# Side chain preferences at a minibinder interface with the tail terminator

A tryptophan projects from a strand of the tail terminator, the target protein, and offers a broad aromatic surface to a binder. The surrounding site combines further strands, their loops and a helical patch.

Target sequence: MLYDIVAYLTVHLSDPRWAGVDVAEDIDALAARAGQVDSGTAIIMPWNETGRPQALMGGGFRQKVDVQFVVGTVVRLYDGMMGAERAMAFDAYRSDIEAALAGVVIPGFFEPCELVGGETSPISTGVSIYAQTWATARFLTGA

The starting design is a 64-residue minibinder that lays two helices across this site.

Starting sequence: ENFADLPAEERRRRAQRVKRGIVAMLEALMVMLDAEENGELTPEIEQRFEQAKEDAKEAIRRNR

Predicted complex (target, then binder):
Amino acid sequence: MLYDIVAYLTVHLSDPRWAGVDVAEDIDALAARAGQVDSGTAIIMPWNETGRPQALMGGGFRQKVDVQFVVGTVVRLYDGMMGAERAMAFDAYRSDIEAALAGVVIPGFFEPCELVGGETSPISTGVSIYAQTWATARFLTGA
Amino acid sequence: ENFADLPAEERRRRAQRVKRGIVAMLEALMVMLDAEENGELTPEIEQRFEQAKEDAKEAIRRNR
Repeated sequence: MLYDIVAYLTVHLSDPRWAGVDVAEDIDALAARAGQVDSGTAIIMPWNETGRPQALMGGGFRQKVDVQFVVGTVVRLYDGMMGAERAMAFDAYRSDIEAALAGVVIPGFFEPCELVGGETSPISTGVSIYAQTWATARFLTGA
Repeated sequence: ENFADLPAEERRRRAQRVKRGIVAMLEALMVMLDAEENGELTPEIEQRFEQAKEDAKEAIRRNR
């Protein structure tokens, strides 16, 4: 559940460098949020929920759902920042996200979060975006 | 038989394609916002962002 991820990260990205955690339900929302948020904002967008085929076992329905979501962090860098300073600022945000999520079972989910990949968005003058794809799983249960 | 599940490697490849599409869109967005702030926005810059956004949507659709 998207709210569970946002609530978890809001608590666990606690260093003052973080301005907050936001949510985007789709690509249009992600583009709008990324243009509006303060530096040090993580934006969470789920992009895939895939149910695994399940046979009913015993008296109820239980389906595992694989979930993948993007964490996009907007970091605004200013002119005059040295290359080493830029790298260290980026690394701090990345390390915080990884420390908060890697191997953690977010409340409301079933499996530990696993990093799928990370990448910076190089632009020429002052904004970088670091994006990671994370994987976890939850269950659907029937009545 | 394994026809019910995607291999883990294939799931990783799909996630990478989606991530690359999103990053490309966000790069184009930041270029556009910088141009707008500096009074240098052009239809070409806007169009590049709109195309990158459509490409990101297609990446999700294709790899979902």

All structures and effects described here are predictions from a structural model, plausible but not verified by measurement. Each mutant is made from, and compared with, the working design, meaning the best design so far.

## The helical and strand faces of the site

The binder bearing Lys57Pro is predicted to stick to the target far worse than the starting design. Lys57, in the binder's second helix, rests against target Ile27 and forms a salt bridge with Asp28. Proline has no charge and lacks the backbone NH that a helix uses for hydrogen bonding. Either loss could explain why the mutant has no reliable placement.

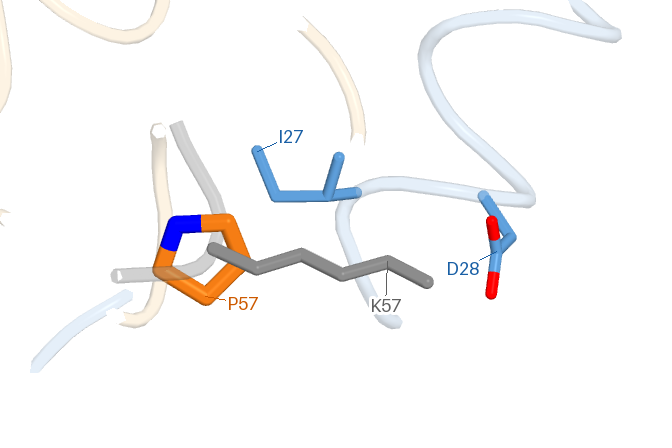
Lys57Pro laid onto the earlier design's pose, with the old side chain in gray, the new one in orange, and target Ile27 and Asp28 in blue. Each close-up shows one of several predicted models, with close polar atoms joined by dashes; a bond that most other predictions lack is treated as absent in the text.

Predicted binding after Leu26Tyr is greatly reduced. Leu26, in the first helix, contacts target Ile129. Tyrosine keeps that contact and reaches Ala34, but the binder shifts: its Met30 leaves target Ala34 and Ile129, and its Leu33 leaves Gly35. The larger ring seems to fit only at its neighbors' expense.

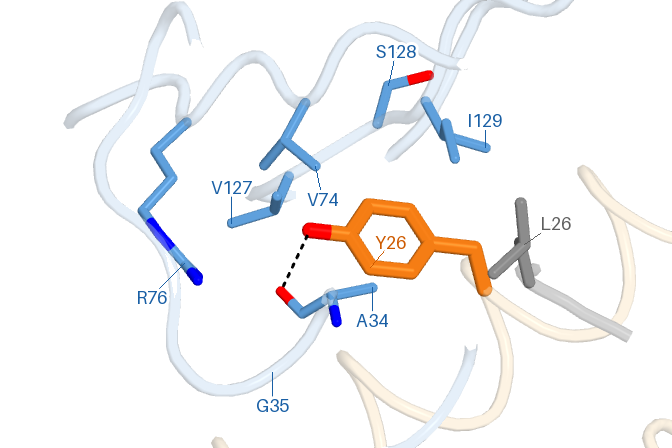
Leu26Tyr with target Ala34, Gly35, Val127 and Ile129.

Following Arg14Leu, the target is expected to be bound far more weakly. Arg14, in the first helix, only grazes target Trp47, yet the leucine mutant cannot be positioned with confidence. The contacts do not explain so large an effect.

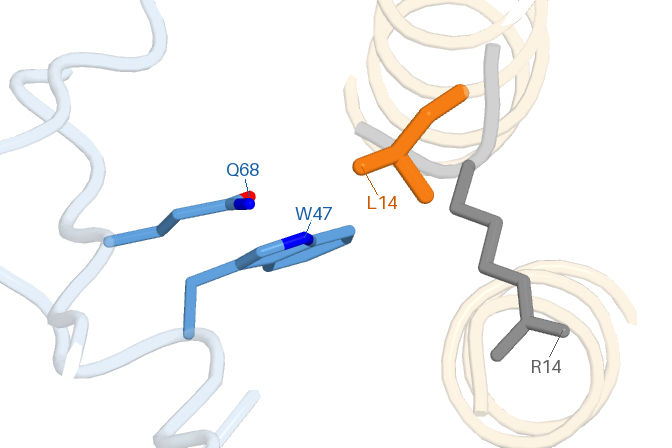
Arg14Leu beside target Trp47 and Gln68.

In the presence of Arg64Phe, modelled binding appears sharply diminished. Arg64 ends the binder chain and makes only glancing contact with target Trp47 and Asn48. A phenyl ring could in principle stack on tryptophan, but no dependable pose emerges, and the cause is unclear.

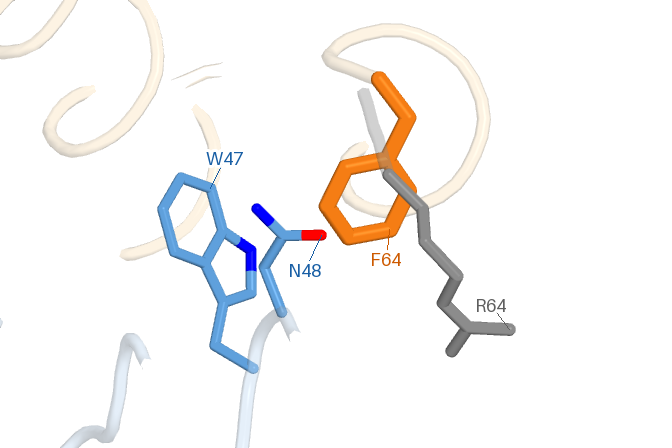
Arg64Phe near target Trp47 and Asn48.

## Around target Ile27 and Trp47

The Met25Tyr binder is predicted to hold the target far less well than the working design, which is still the starting sequence. Met25, in the first helix, lies across Ile27, Leu30 and Ala31 of the target's helical patch. The mutant finds no convincing pose, possibly because a rigid ring cannot follow this nonpolar surface as flexible methionine does.

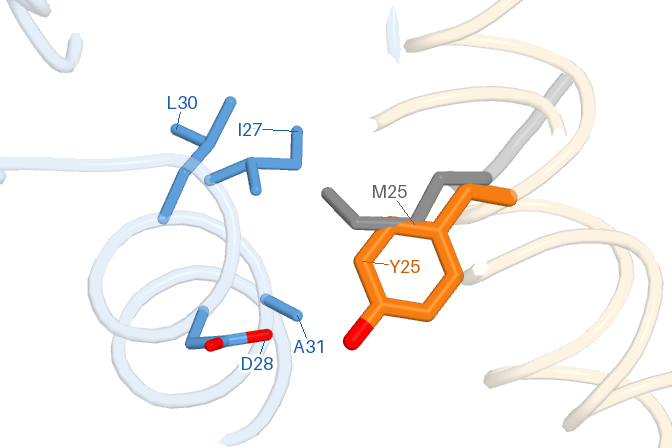
Met25Tyr with target Ile27, Asp28, Leu30 and Ala31.

Computed binding after Val18Ala falls steeply. Val18, in the first helix, sits against target Trp47. Alanine lacks both branching methyl groups and probably covers too little of the indole ring, although the mutant's pose is too uncertain to confirm this.

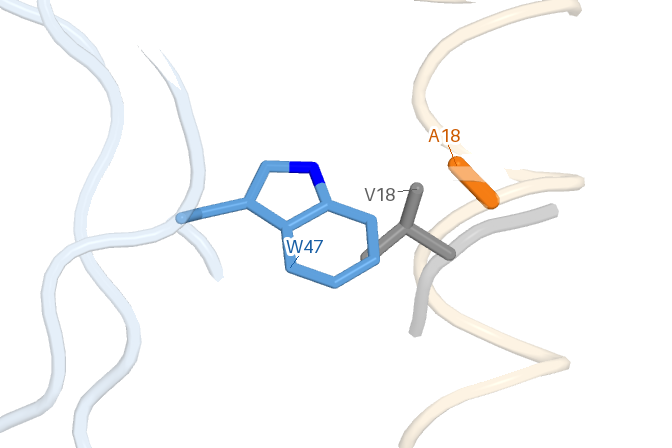
Val18Ala next to target Trp47.

Following Met25Ile, the target is expected to be held much more loosely. Isoleucine preserves the hydrophobic character that methionine presents to target Ile27, Leu30 and Ala31, but yields no trustworthy complex. Together with the tyrosine result, this suggests that the patch suits a long, unbranched side chain.

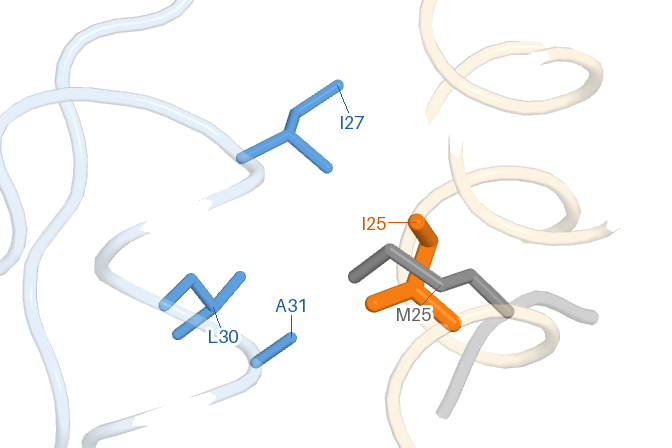
Met25Ile with target Ile27, Leu30 and Ala31.

With Val18Glu present, predicted binding appears severely diminished. A carboxylate replaces the hydrocarbon that meets target Trp47, and the binder's position becomes uncertain. Burying a charge against an aromatic face is costly, so glutamate, like alanine, probably fails to supply the nonpolar cover that valine gives.

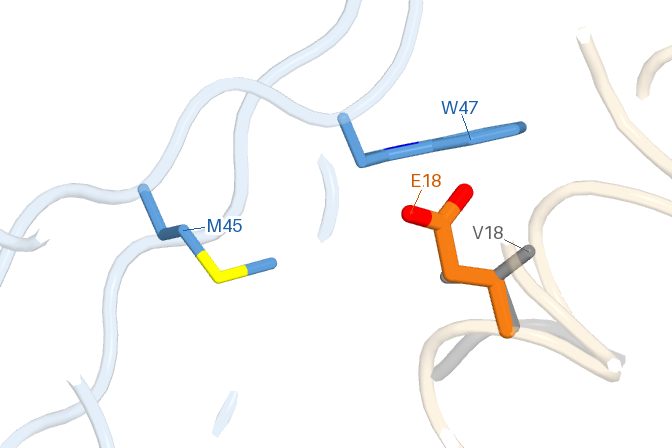
Val18Glu laid onto the earlier design's pose, with target Met45 and Trp47.

The binder carrying Lys53Val is modelled as sticking far worse than the working design. Like Lys57 one turn along the second helix, Lys53 touches target Ile27 and pairs with Asp28. Valine is short, uncharged and less favorable in helices, any of which may account for the lack of a well-defined complex.

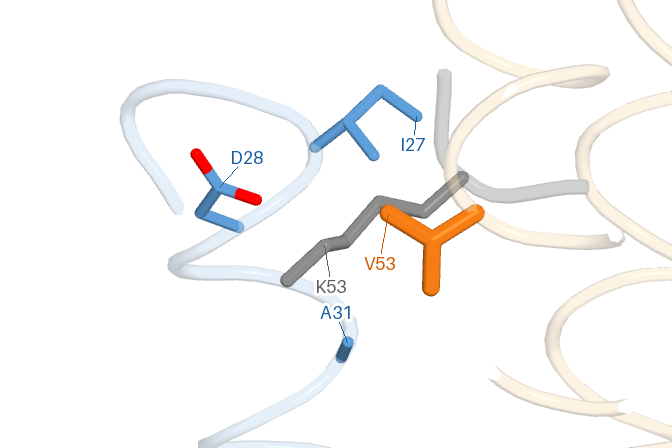
Lys53Val with target Ile27, Asp28 and Ala31.

Predicted binding after Ile22Gln is much reduced. Ile22, in the first helix, spans target Ile27 in the helical patch and Val70 on a strand. Glutamine gives no secure pose, plausibly because its amide would be buried among side chains that cannot hydrogen bond to it. The starting sequence remains the working design.

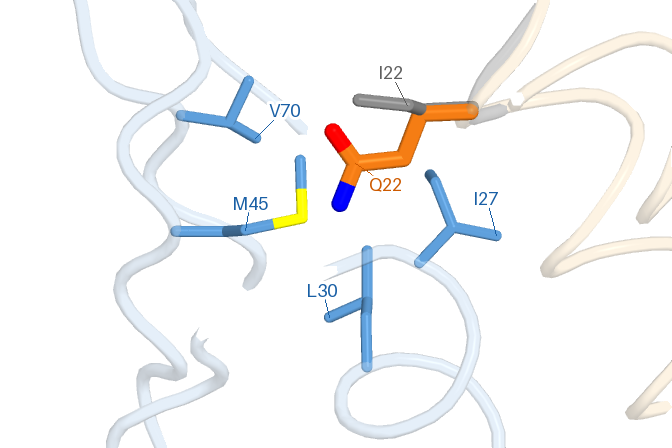
Ile22Gln laid onto the earlier design's pose, among target Ile27, Leu30, Met45 and Val70.

## The target's strands and loop from Val116 to Thr133

Following Met30Phe, the target is predicted to be bound better than by the working design. Met30, in the first helix, contacts target Ala34, Val127 and Ile129. Phenylalanine retains these and also reaches Val74, while binder Leu33 loses touch with target Gly35. The ring seems to fill this hydrophobic recess more completely, and the mutation is carried forward.

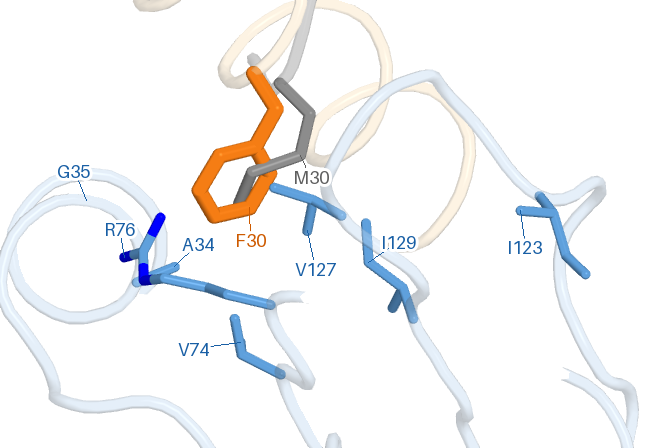
Met30Phe with target Ala34, Val74, Val127 and Ile129.

In the presence of Glu27Gln, modelled binding appears essentially unaffected. Binder Glu27, in the first helix, brushes target Ser121, Pro122 and Ile129, and glutamine skims only the latter two. Elsewhere, binder Asp34 gains a contact with target Thr125. The charge at this marginal position seems to matter little, and the working design keeps glutamate.

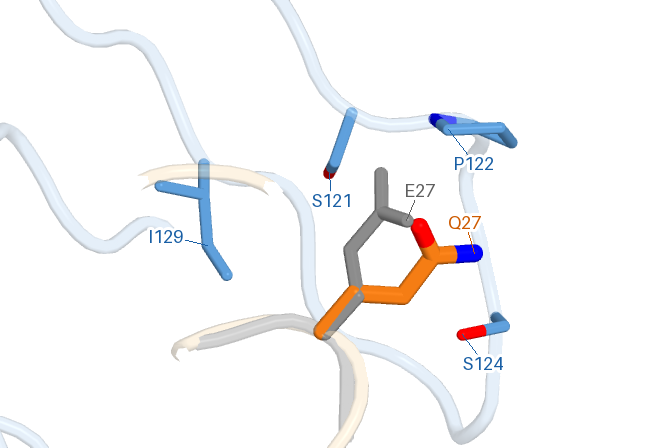
Glu27Gln near target Ser121, Pro122, Ser124 and Ile129.

The binder bearing Lys19Arg is predicted to stick better than the working design. Lys19, in the first helix, forms a salt bridge with target Glu119, donates a hydrogen bond to the Gly118 backbone and touches Ala131. Arginine keeps the salt bridge, lies along Gly117, Gly118, Gln132 and Thr133, and hydrogen bonds to Thr133 instead. Its flat guanidinium group may suit the open surface left by the glycines.

Other contacts adjust as well. Binder Val23 and Glu27 gain target Glu119 and Pro122, respectively, while binder Ala15 loses Val116 and binder Ile60 loses Trp47. The working design becomes Lys19Arg/Met30Phe.

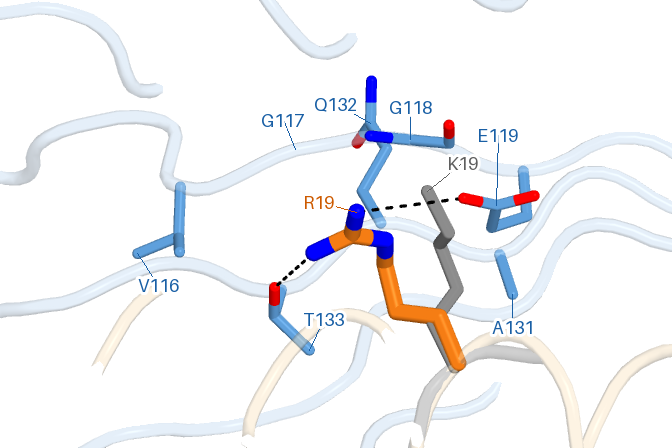
Lys19Arg with target Gly117, Gly118, Glu119, Gln132 and Thr133.

## Along the binder's first helix and N-terminal loop

Computed binding after Ile22Gln, now made in the Lys19Arg/Met30Phe background, is greatly reduced. Isoleucine here nestles against target Ile27, Leu30 and Val70, and glutamine again leaves the complex unresolved. The gains at positions 19 and 30 apparently cannot offset a polar group in this nonpolar cluster.

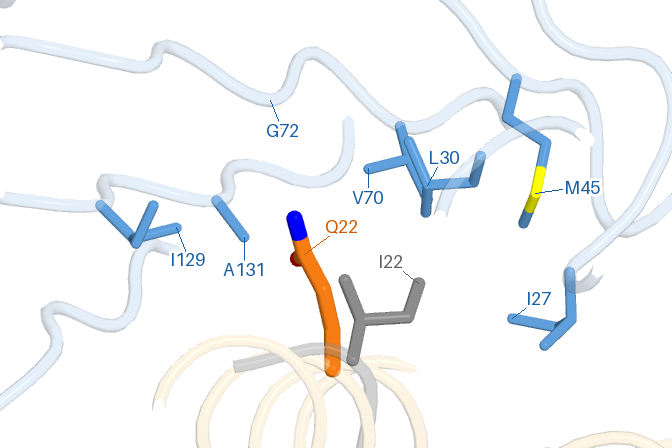
Ile22Gln laid onto the earlier design's pose, with target Ile27, Leu30, Val70 and Ile129.

Following Leu26Arg, the target is expected to be bound far worse. Leucine's hydrocarbon contact with target Ile129 gives way to a long, charged side chain, and no credible pose results. Both arginine and tyrosine are larger and more polar than leucine, which points to a need for a compact hydrophobic residue.

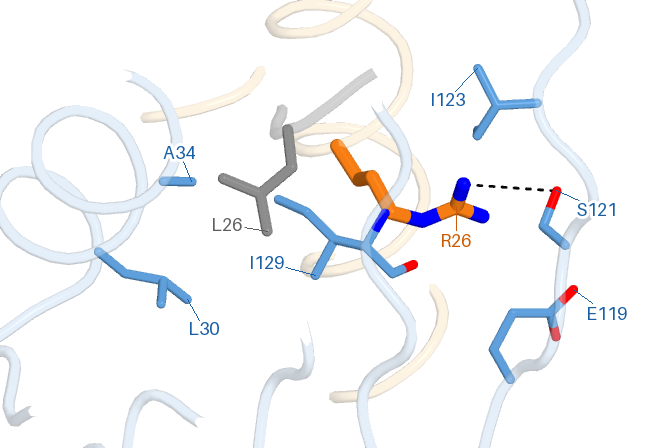
Leu26Arg with target Leu30, Ala34, Glu119 and Ile129.

With Val23Ile present, predicted binding appears about the same. Val23, in the first helix, meets target Glu119 and Ser121, and isoleucine extends to Thr120 and Ala131 as well. Binder Glu27 meanwhile trades target Pro122 for Ser121. There seems to be room for the extra carbon but no clear benefit, and valine stays.

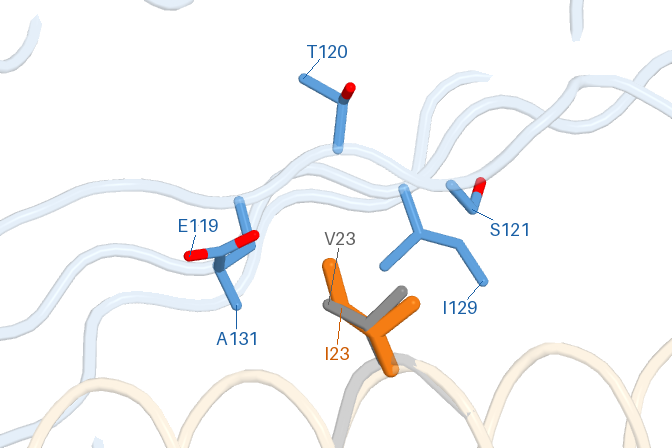
Val23Ile with target Glu119, Thr120, Ser121 and Ala131.

The Arg19Tyr binder is predicted to hold the target less well than the working design. Tyrosine still covers target Gly117, Gly118 and Glu119, and it touches Ala131 in place of Gln132 and Thr133. However, the salt bridge to Glu119 and the hydrogen bond to Thr133 disappear, which probably explains the decline.

The binder's N-terminal loop also rearranges. Its Asn2 gains target Thr50 and a hydrogen bond to Asp66, its Ala4 moves from Thr50 to Asp66, and its Phe3 loses Asn48 and Thr50. Arginine is retained.

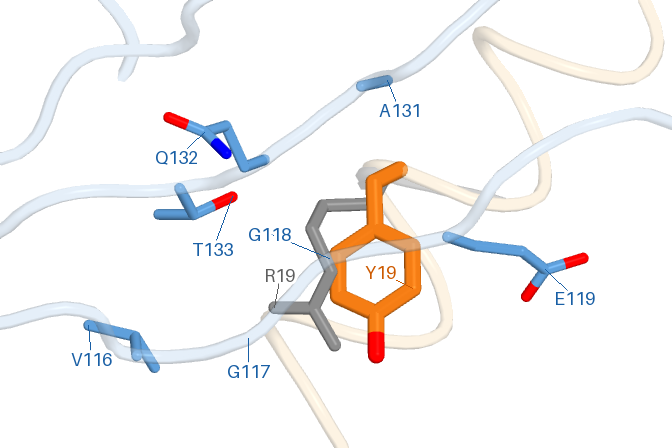
Arg19Tyr with target Gly117, Gly118, Glu119, Ala131 and Thr133.

Modelled binding after Phe3Asn is roughly unchanged. Phe3, in the N-terminal loop, leans on target Trp47, Asn48, Thr50 and Gln68. Asparagine keeps the Asn48 contact and hydrogen bonds to Gln68, while binder Ala15 parts from target Trp47. The polar interaction may compensate for the lost packing. The mutation is not carried forward.

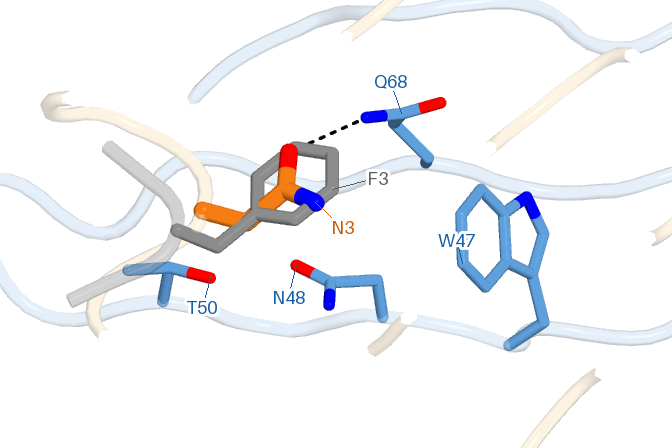
Phe3Asn with target Trp47, Asn48, Thr50 and Gln68.

## The whole interface

The best design overall is Lys19Arg/Met30Phe. It is predicted to bind far better than the starting design, and its interface is modelled with confidence.

Final sequence: ENFADLPAEERRRRAQRVRRGIVAMLEALFVMLDAEENGELTPEIEQRFEQAKEDAKEAIRRNR

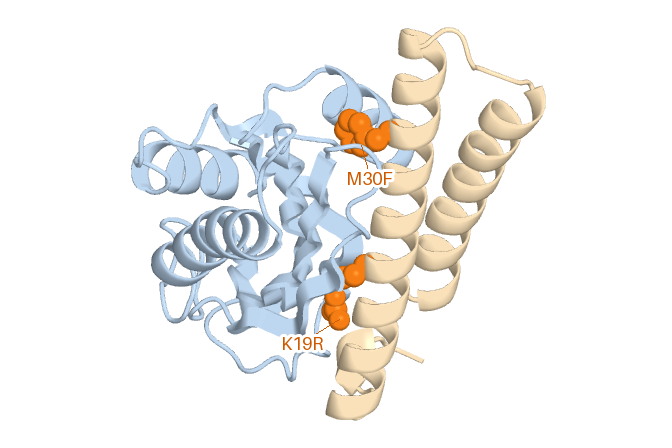
The final complex, with the target in pale blue, the binder in pale orange, and the Lys19Arg and Met30Phe side chains as orange spheres.

The predictions favor a binder whose first helix presents a closely fitted hydrophobic stripe. Val18 covers target Trp47, Ile22 joins the helical patch to Val70, flexible Met25 follows Ile27, Leu30 and Ala31, and compact Leu26 meets Ile129. At binder position 30, phenylalanine is preferred to methionine for the recess formed by target Ala34, Val74, Val127 and Ile129.

Long, positively charged side chains are favored on either side of this stripe. Binder Lys53 and Lys57 pair with target Asp28 while flanking Ile27, and arginine is the best residue tried at position 19, where it engages target Glu119 and Thr133. Binder positions 3, 23 and 27 each tolerate the one alternative tested.

The predictions argue against polar or charged groups in the stripe, a smaller residue at 18, tyrosine at 25 or 26, branching at 25, valine at 53, proline at 57 and loss of the positive charge at 19. They also favor keeping binder Arg14 and Arg64, where hydrophobic replacements are strongly disfavored even though the original contacts are slight.